The target was PTS sugar transporter subunit IIB from Anaerolineae.

Target sequence: MAKKIKIVTVCGCGLGSSLMAAQTIDKIVKEFGLTPKIEASDVGTAKGYASDIIITTTMLKSRVGEVPGTPVLAVKSFMNEDELREVMRPHLEEFKKKHNL

Starting minibinder sequence: PSEKDFYKGLDKILDLIFKEMPDMSEEEKKQMRKDHRLFMEKNRNDRDLRLKLLRKMLKETKSKEAKKAIEDFIKKFF

The predicted pose of the binder on its target:
């Protein structure tokens, strides 16, 4: 079965921001040849997901905090594709290596 | 319906939503306006995706005025 990379997003305000995040992240993950599973979460519940990456905003990173074993990445905007790609790149490459993809 | 009127309407929707979010900073509001405009601009040829964002905003807002504004906006431009 194909291995999906599980990504949790934390956007904070709910004005459709999770849709914006999902669209941009989906595009980037597929550029790396991976299949994403993207779930939106509140700050308080993000740690409860079993995910490979948590992505949030710079404003919310301290509220999300550290999650042992799971990188917590931050960007200024989920609409800034270049920023998001470069933040995600080392973690997507690590995932590919870990799973021989 | 004109593209100028479209973005004018989008800004009005956001203004109404922000009234219900007094804890949101001006910096956060500015980023949110930029994000919504950029999303709509990037997806100008994807009617379904533009509509999906508006419907998600409609579902999530607690503002009765914003809900009505979003509904009227959808009727006018979609």
């Amino acid at each position: 079965m194909a291995k999906k990379i599980k990504i949790v997003t934390v956007c904070g305000c709910g004005l459709g921001s999770s849709l914006m995040a999902a669209q941009t992240i989906d595009k980037i993950v597929k550029e790396f040849g991976l299949t994403p599973k993207i779930e939106a979460s509140d700050v308080g519940t993000a740690k409860g997901y079993a995910s490979d990456i948590i992505i949030t905003t710079t404003m919310l990173k301290s509220r999300v905090g550290e999650v042992p074993g799971t990188p917590v990445l931050a960007v200024k905007s989920f609409m800034n594709e270049d920023e998001l790609r470069e933040v995600m790149r080392p973690h997507l490459e690590e995932f590919k290596k870990k799973h021989n993809l | 319906p004109s593209e100028k009127d479209f973005y004018k309407g989008l800004d009005k929707i956001l203004d109404l939503i922000f009234k219900e979010m007094p804890d949101m900073s001006e910096e956060e509001k500015k980023q949110m306006r930029k994000d919504h405009r950029l999303f709509m601009e990037k997806n100008r040829n994807d009617r379904d995706l533009r509509l999906k964002l508006l419907r998600k905003m409609l579902k999530e807002t607690k503002s009765k005025e914003a809900k009505k504004a979003i509904e009227d906006f959808i009727k006018k431009f979609f």

All structures and binding effects here were computed, and would need experiments to confirm them.

## Positions 31 and 52

The first variant changed the binder's glutamine 31 to glycine and lysine 52 to tyrosine. Predicted binding was weaker, so the starting design remained the parent sequence, the best so far and the base for the next change. Tyr52 still lay against the target's Leu19, but Gly31 had no side chain to reach the target's Ser77. Glycine also tends to loosen helices, though either change could have been responsible.

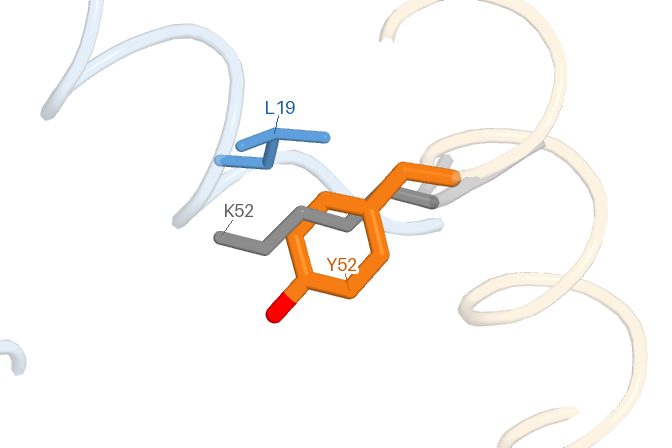
Lysine 52 to tyrosine beside Leu19, with the old side chain in gray, the new one in orange and the target in blue. Each close-up shows one of several predicted models, with close polar atoms joined by dashes; the text follows the consensus of the predictions, so the two can differ.

## Positions 21 and 53

Methionine 21 to tyrosine, together with leucine 53 to alanine, scored far below the parent sequence. Leu53, in the binder's third helix, had covered the target's Gly16, Leu19 and Met20, whereas alanine only grazed Leu19. The loop residue Tyr21 left the target's Leu15 and hydrogen-bonded to the backbone of its Cys13. Lost hydrophobic packing at either position may have outweighed that new bond.

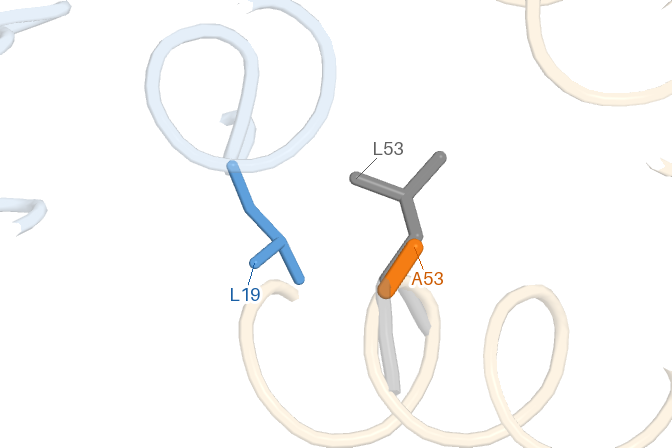
Leucine 53 to alanine near the target's Leu19, with the old binder laid onto the new pose.

## Positions 27 and 28

Changing glutamate 27 to valine and glutamate 28 to methionine left predicted binding about the same, and neither was kept. Val27 gave up a marginal contact with the target's Met59, while Met28 rested against Met59 as glutamate had. Making this spot more hydrophobic brought no apparent benefit.

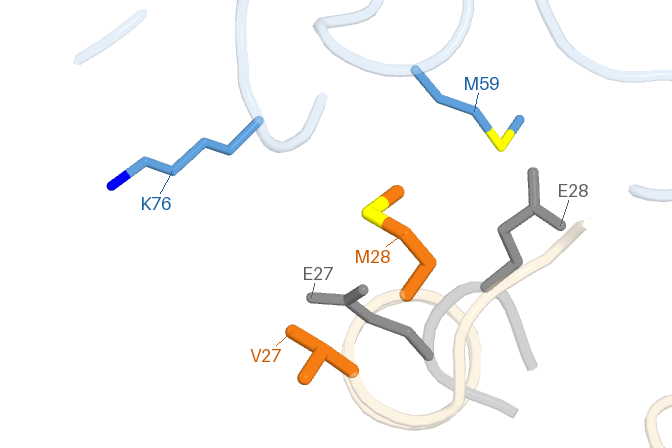
Glutamate 27 to valine and glutamate 28 to methionine, with the target's Met59 and Lys76.

## Positions 17 and 53

With isoleucine 17 changed to valine and leucine 53 to tyrosine, predicted binding was much weaker. The variant could not be placed reliably on the target, so its contacts offered no explanation. Valine may have been too short for the target's Leu15, or tyrosine too bulky for the space Leu53 had filled.

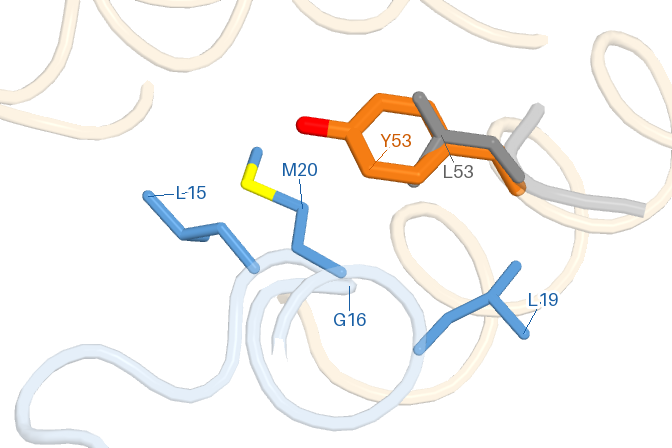
Leucine 53 to tyrosine, with the target's Leu15, Gly16, Leu19 and Met20.

## Position 35

Aspartate 35 to leucine, in the binder's second helix, scored far below the parent sequence. Leucine still met the target's Met20 and Met79, but could not make aspartate's hydrogen bond to Ser77. The binder's Leu38 and Phe39 also lost Met79, although Met32 gained it. Despite its hydrophobic neighbors, this position seemed to need a polar group.

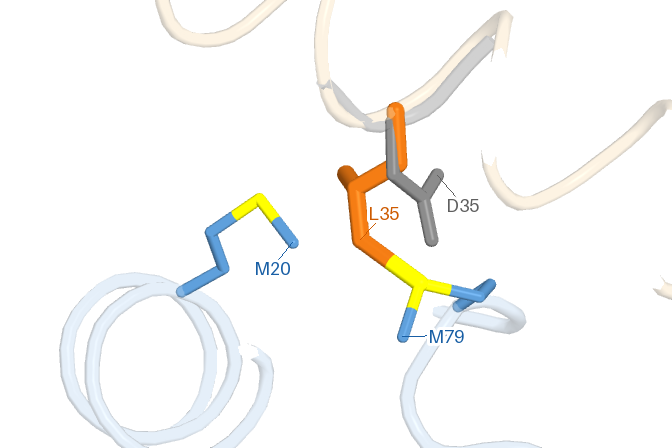
Aspartate 35 to leucine beside the target's Met20 and Met79, with the old binder laid onto the new pose.

## Position 73

Phenylalanine 73 to leucine made no real difference to predicted binding and was not retained. Neither side chain, on the binder's fourth helix, made lasting contact with the target.

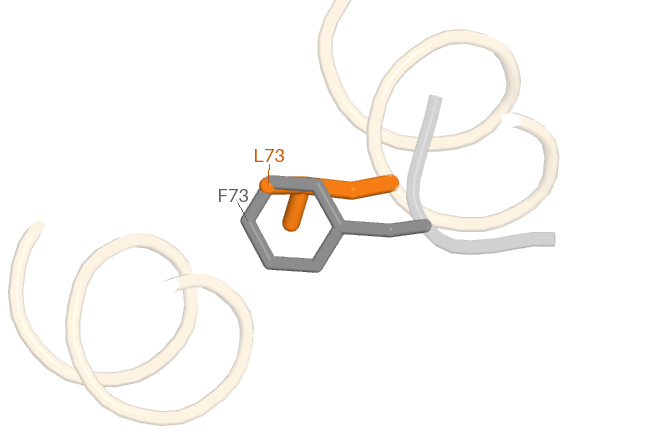
Phenylalanine 73 to leucine, with no target residue close enough to draw.

## Positions 24 and 60

The next variant took methionine 24 to isoleucine and glutamate 60 to histidine, and predicted binding became far weaker. Ile24 lost methionine's contact with the target's Cys13. Glu60 had sat against the target's Gly14 and hydrogen-bonded to the Gly16 backbone; histidine bonded to the backbone of Cys13 and Gly14 instead. A carboxylate suits exposed backbone NH groups, so losing it may have mattered, but the two changes were not separated.

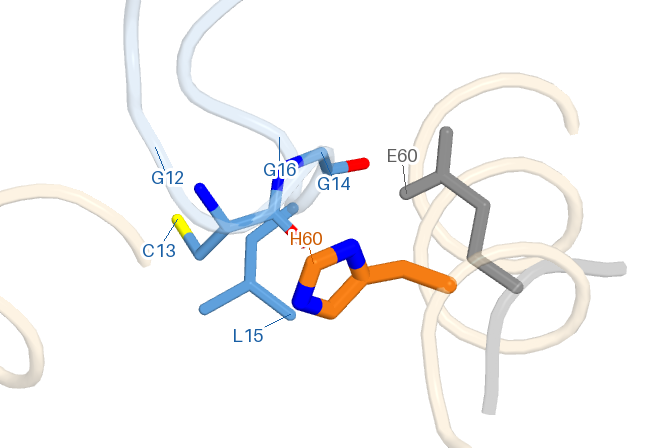
Glutamate 60 to histidine beside the target's Gly12, Cys13, Gly14, Leu15 and Gly16.

## Position 43

Asparagine 43 to tyrosine scored above the parent sequence. Asparagine had made no persistent contact from its place in the second helix, while the longer tyrosine just reached the target's Gln23. The ring may have extended the edge of the interface, though so light a touch explained the gain only in part. This variant became the parent sequence.

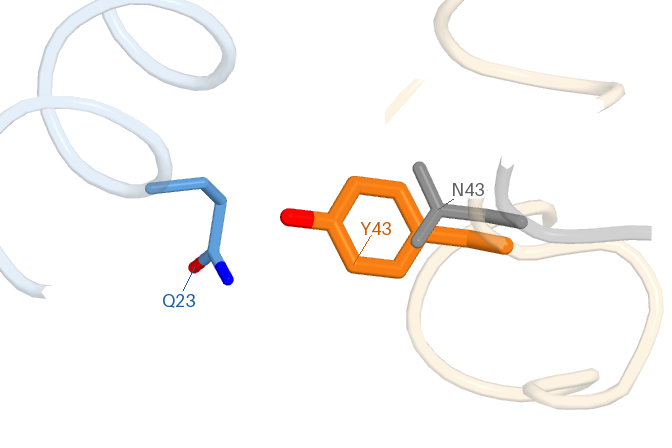
Asparagine 43 to tyrosine, with the target's Gln23.

## Position 32

For methionine 32 to leucine, predicted binding was essentially unchanged, and methionine stayed. Both side chains nestled against the target's Cys13 and Leu15, although the binder's Met57 lost Leu15 in the variant. Either hydrophobic residue apparently served here.

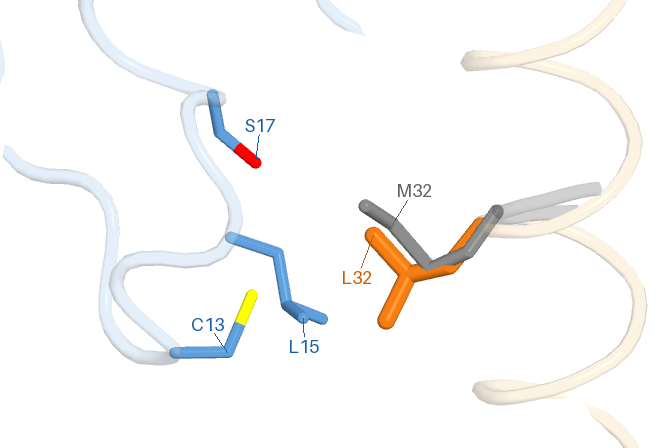
Methionine 32 to leucine, with the target's Cys13, Leu15 and Ser17.

## Positions 35 and 43

Aspartate 35 to arginine, paired with tyrosine 43 to phenylalanine, fell far below the parent sequence. Phe43 brushed the target's Gln23 just as tyrosine had. Arg35 kept Met79 but lost Met20 and the Ser77 hydrogen bond, and the salt bridge from the binder's Lys42 to the target's Glu81 disappeared. The long, positive arginine was the likelier cause, given the earlier result with leucine.

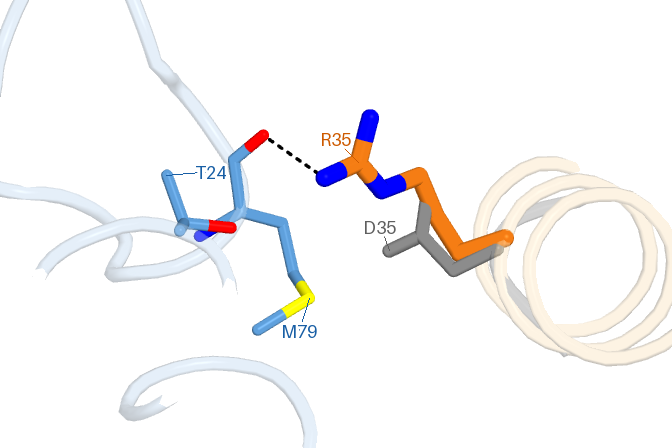
Aspartate 35 to arginine near the target's Thr24 and Met79, with the old binder laid onto the new pose.

## Positions 23 and 71

A variant with aspartate 23 to glutamate and glutamate 71 to arginine scored level with the parent sequence and was set aside. These binder positions, in a loop and the fourth helix, did not engage the target before or after, which probably explained why even a charge reversal was tolerated.

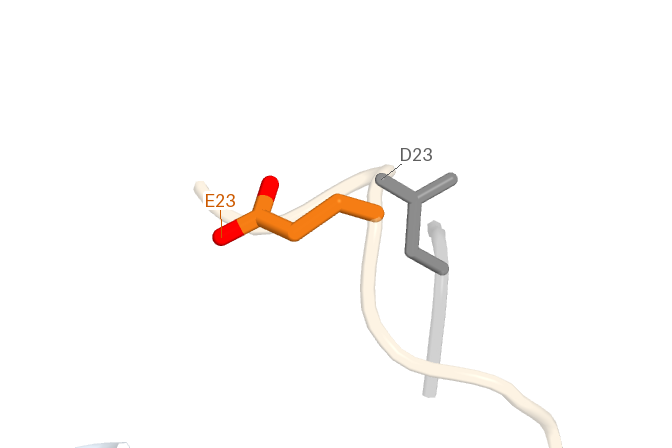
Aspartate 23 to glutamate, with no target residue near enough to show.

## Position 75

Lysine 75 to asparagine also left predicted binding about where it was, so lysine remained. This was another fourth-helix position where neither residue held a contact with the target.

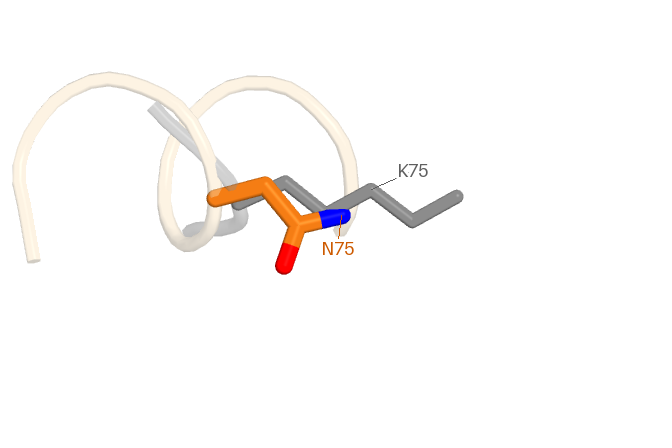
Lysine 75 to asparagine, with no target residue within drawing range.

## Positions 17 and 19

When isoleucine 17 went to methionine and lysine 19 to proline, both in the binder's first helix, predicted binding was stronger. Met17 kept the contact with the target's Leu15, and Pro19, like lysine, had no stable target contact. The binder's Phe18 now reached Leu15 too, and Tyr43 settled against Gln23, while some packing on the target's Leu19 and Met20 was lost.

Flexible methionine or a proline-induced bend may have improved the fit around Leu15, but neither could be credited alone. Both joined Tyr43 in the new parent sequence.

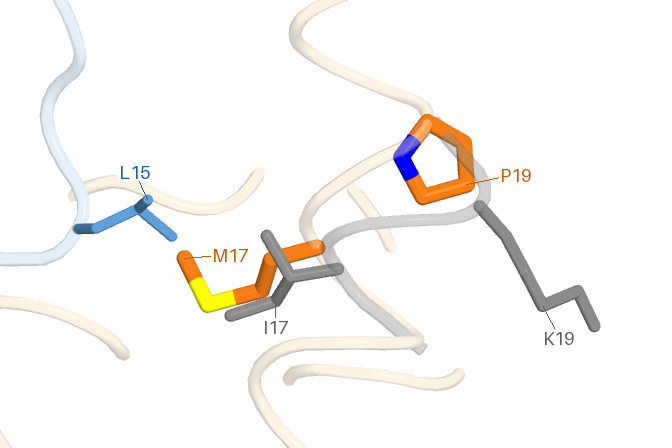
Isoleucine 17 to methionine and lysine 19 to proline, with the target's Leu15.

## Position 35 and phenylalanine

Aspartate 35 to phenylalanine made predicted binding much weaker. The ring lay against the target's Met20 and Met79, but the Ser77 hydrogen bond was gone, and the binder's Leu38 and Phe39 again lost Met79. Every replacement for Asp35 had been larger and had broken that bond, suggesting that both size and hydrogen bonding mattered.

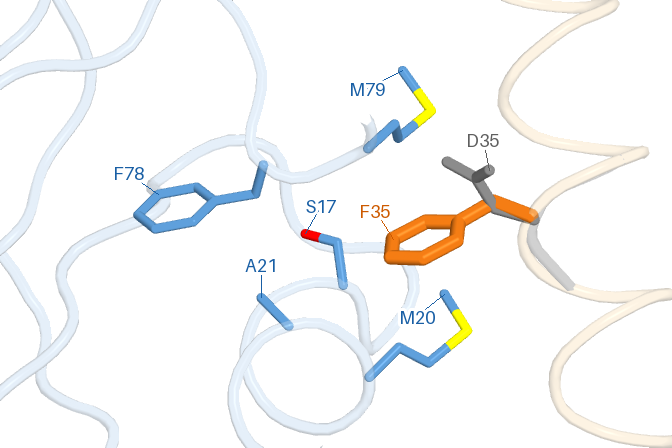
Aspartate 35 to phenylalanine among the target's Ser17, Met20, Ala21, Phe78 and Met79, with the old binder laid onto the new pose.

## Position 53

On its own, leucine 53 to lysine scored far below the parent sequence. Leucine had contacted the target's Gly16 and Leu19; lysine shifted to Leu19 and Met20, and the binder's His36 and Leu38 lost packing on Leu15 and Met79, respectively. A charge was probably costly in this hydrophobic patch. Together with the alanine and tyrosine variants, this pointed to a need for a medium-sized nonpolar side chain.

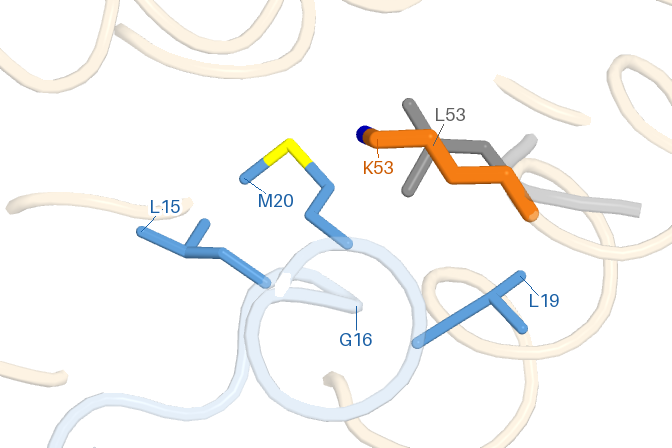
Leucine 53 to lysine, with the target's Leu15, Gly16, Leu19 and Met20.

## Position 52

Lysine 52 to glutamine scored on a par with the parent sequence and was not adopted. Glutamine only skimmed the target's Leu19, so neither lysine's fuller contact nor its charge seemed essential.

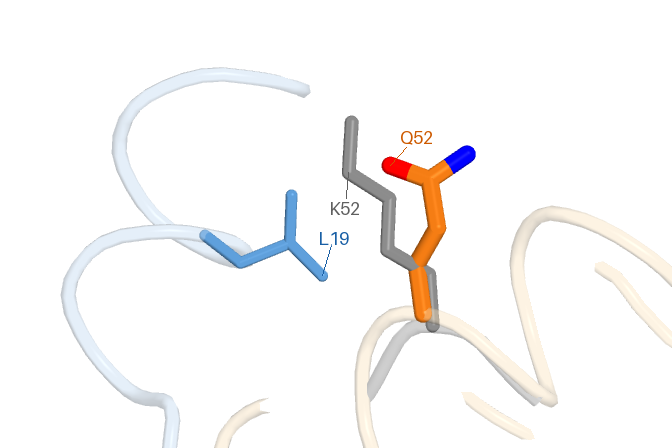
Lysine 52 to glutamine beside the target's Leu19.

## Position 42

After lysine 42 was changed to aspartate, predicted binding held about steady, and lysine was retained. A salt bridge to the target's Glu81 became a pairing of like charges, but lysine's unfavorable closeness to the target's Lys27 was removed. These effects may have offset each other.

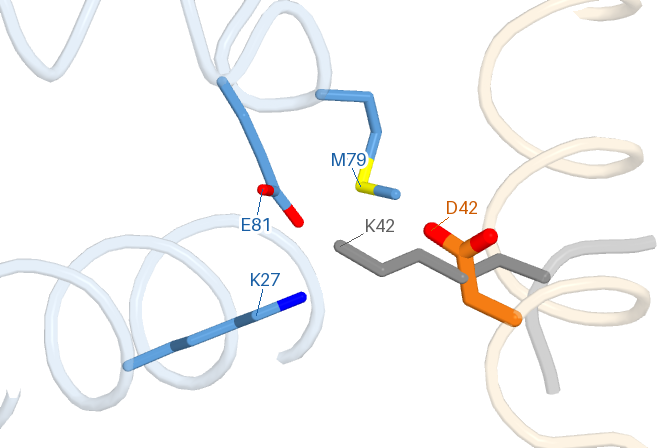
Lysine 42 to aspartate, with the target's Lys27, Met79 and Glu81.

## Positions 52 and 60

Lysine 52 to valine with glutamate 60 to aspartate gave weaker predicted binding. Val52 still touched the target's Leu19. Asp60, one carbon shorter than glutamate, hardly reached Gly14 and lost the hydrogen bonds to the Leu15 and Gly16 backbone. That lost reach was a plausible cause, although valine, a poor helix former, may have contributed.

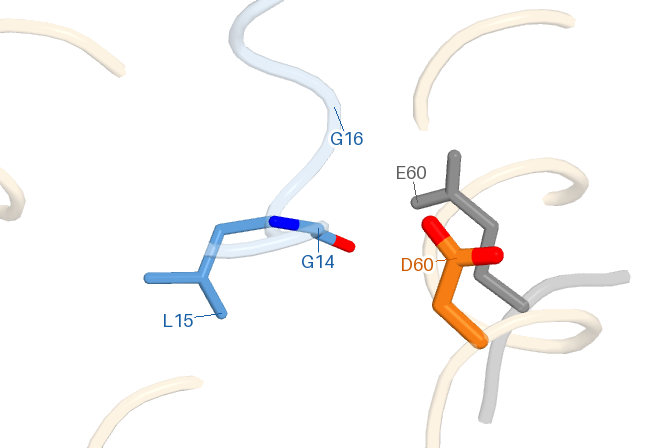
Glutamate 60 to aspartate, with the target's Gly14, Leu15 and Gly16.

## Position 18

Phenylalanine 18 to valine scored below the parent sequence. The aromatic ring had leaned on the target's Leu15, and the smaller valine no longer held that contact. This supported the idea that enclosing Leu15 helped.

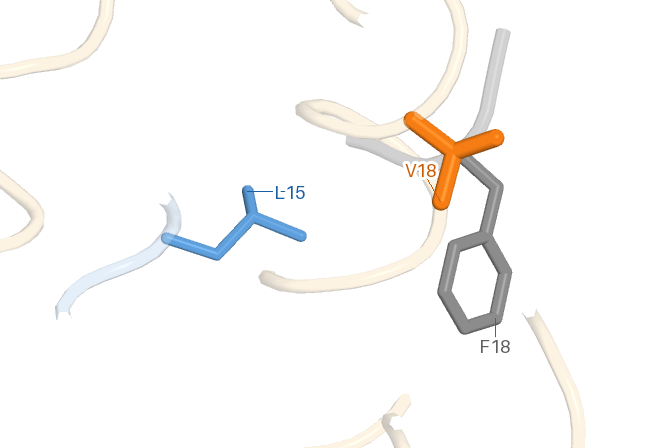
Phenylalanine 18 to valine, with the target's Leu15.

## What the predictions favored

The best design carried asparagine 43 to tyrosine, isoleucine 17 to methionine and lysine 19 to proline. It scored far above the starting design, with a confidently predicted interface.

Final sequence: PSEKDFYKGLDKILDLMFPEMPDMSEEEKKQMRKDHRLFMEKYRNDRDLRLKLLRKMLKETKSKEAKKAIEDFIKKFF

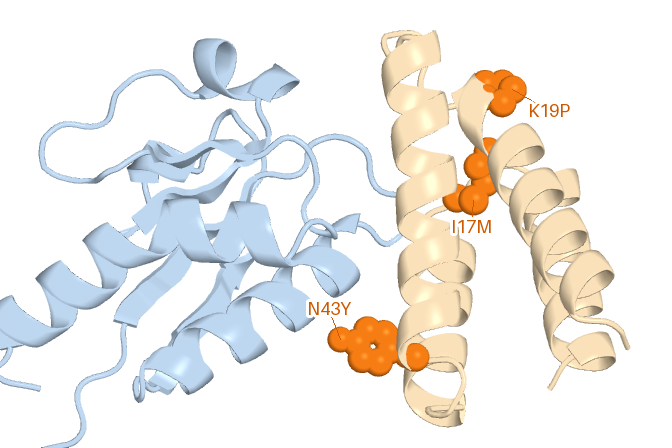
The final complex, with the target in pale blue, the binder in pale orange and the side chains that differ from the start as orange spheres.

The predictions favored a hydrophobic enclosure for the target's Leu15, formed by the binder's Met17, Phe18, Met21, Met32 and Met57, with Met24 against neighboring Cys13. Leucine served equally at position 32, but position 18 preferred a large ring to valine. Beside the target's Gly16 and Leu19, they favored the medium-sized, nonpolar Leu53, while the binder's Leu38 and Phe39 covered Met79.

Among polar contacts, the clearest preference was for the small Asp35, hydrogen-bonded to the target's Ser77. Glu60 appeared to have the length and charge to reach the Leu15 and Gly16 backbone, though it was never changed alone. At the edge, tyrosine was favored over asparagine at position 43, facing the target's Gln23.

The binder's Lys42 and Lys52, and the tested fourth-helix positions, allowed some freedom. The changes to avoid, according to the predictions, were bulky or hydrophobic residues at 35, a charge or probably a very different size at 53, a smaller side chain at 18, and probably anything that pulled position 60 away from the target's Gly16 backbone.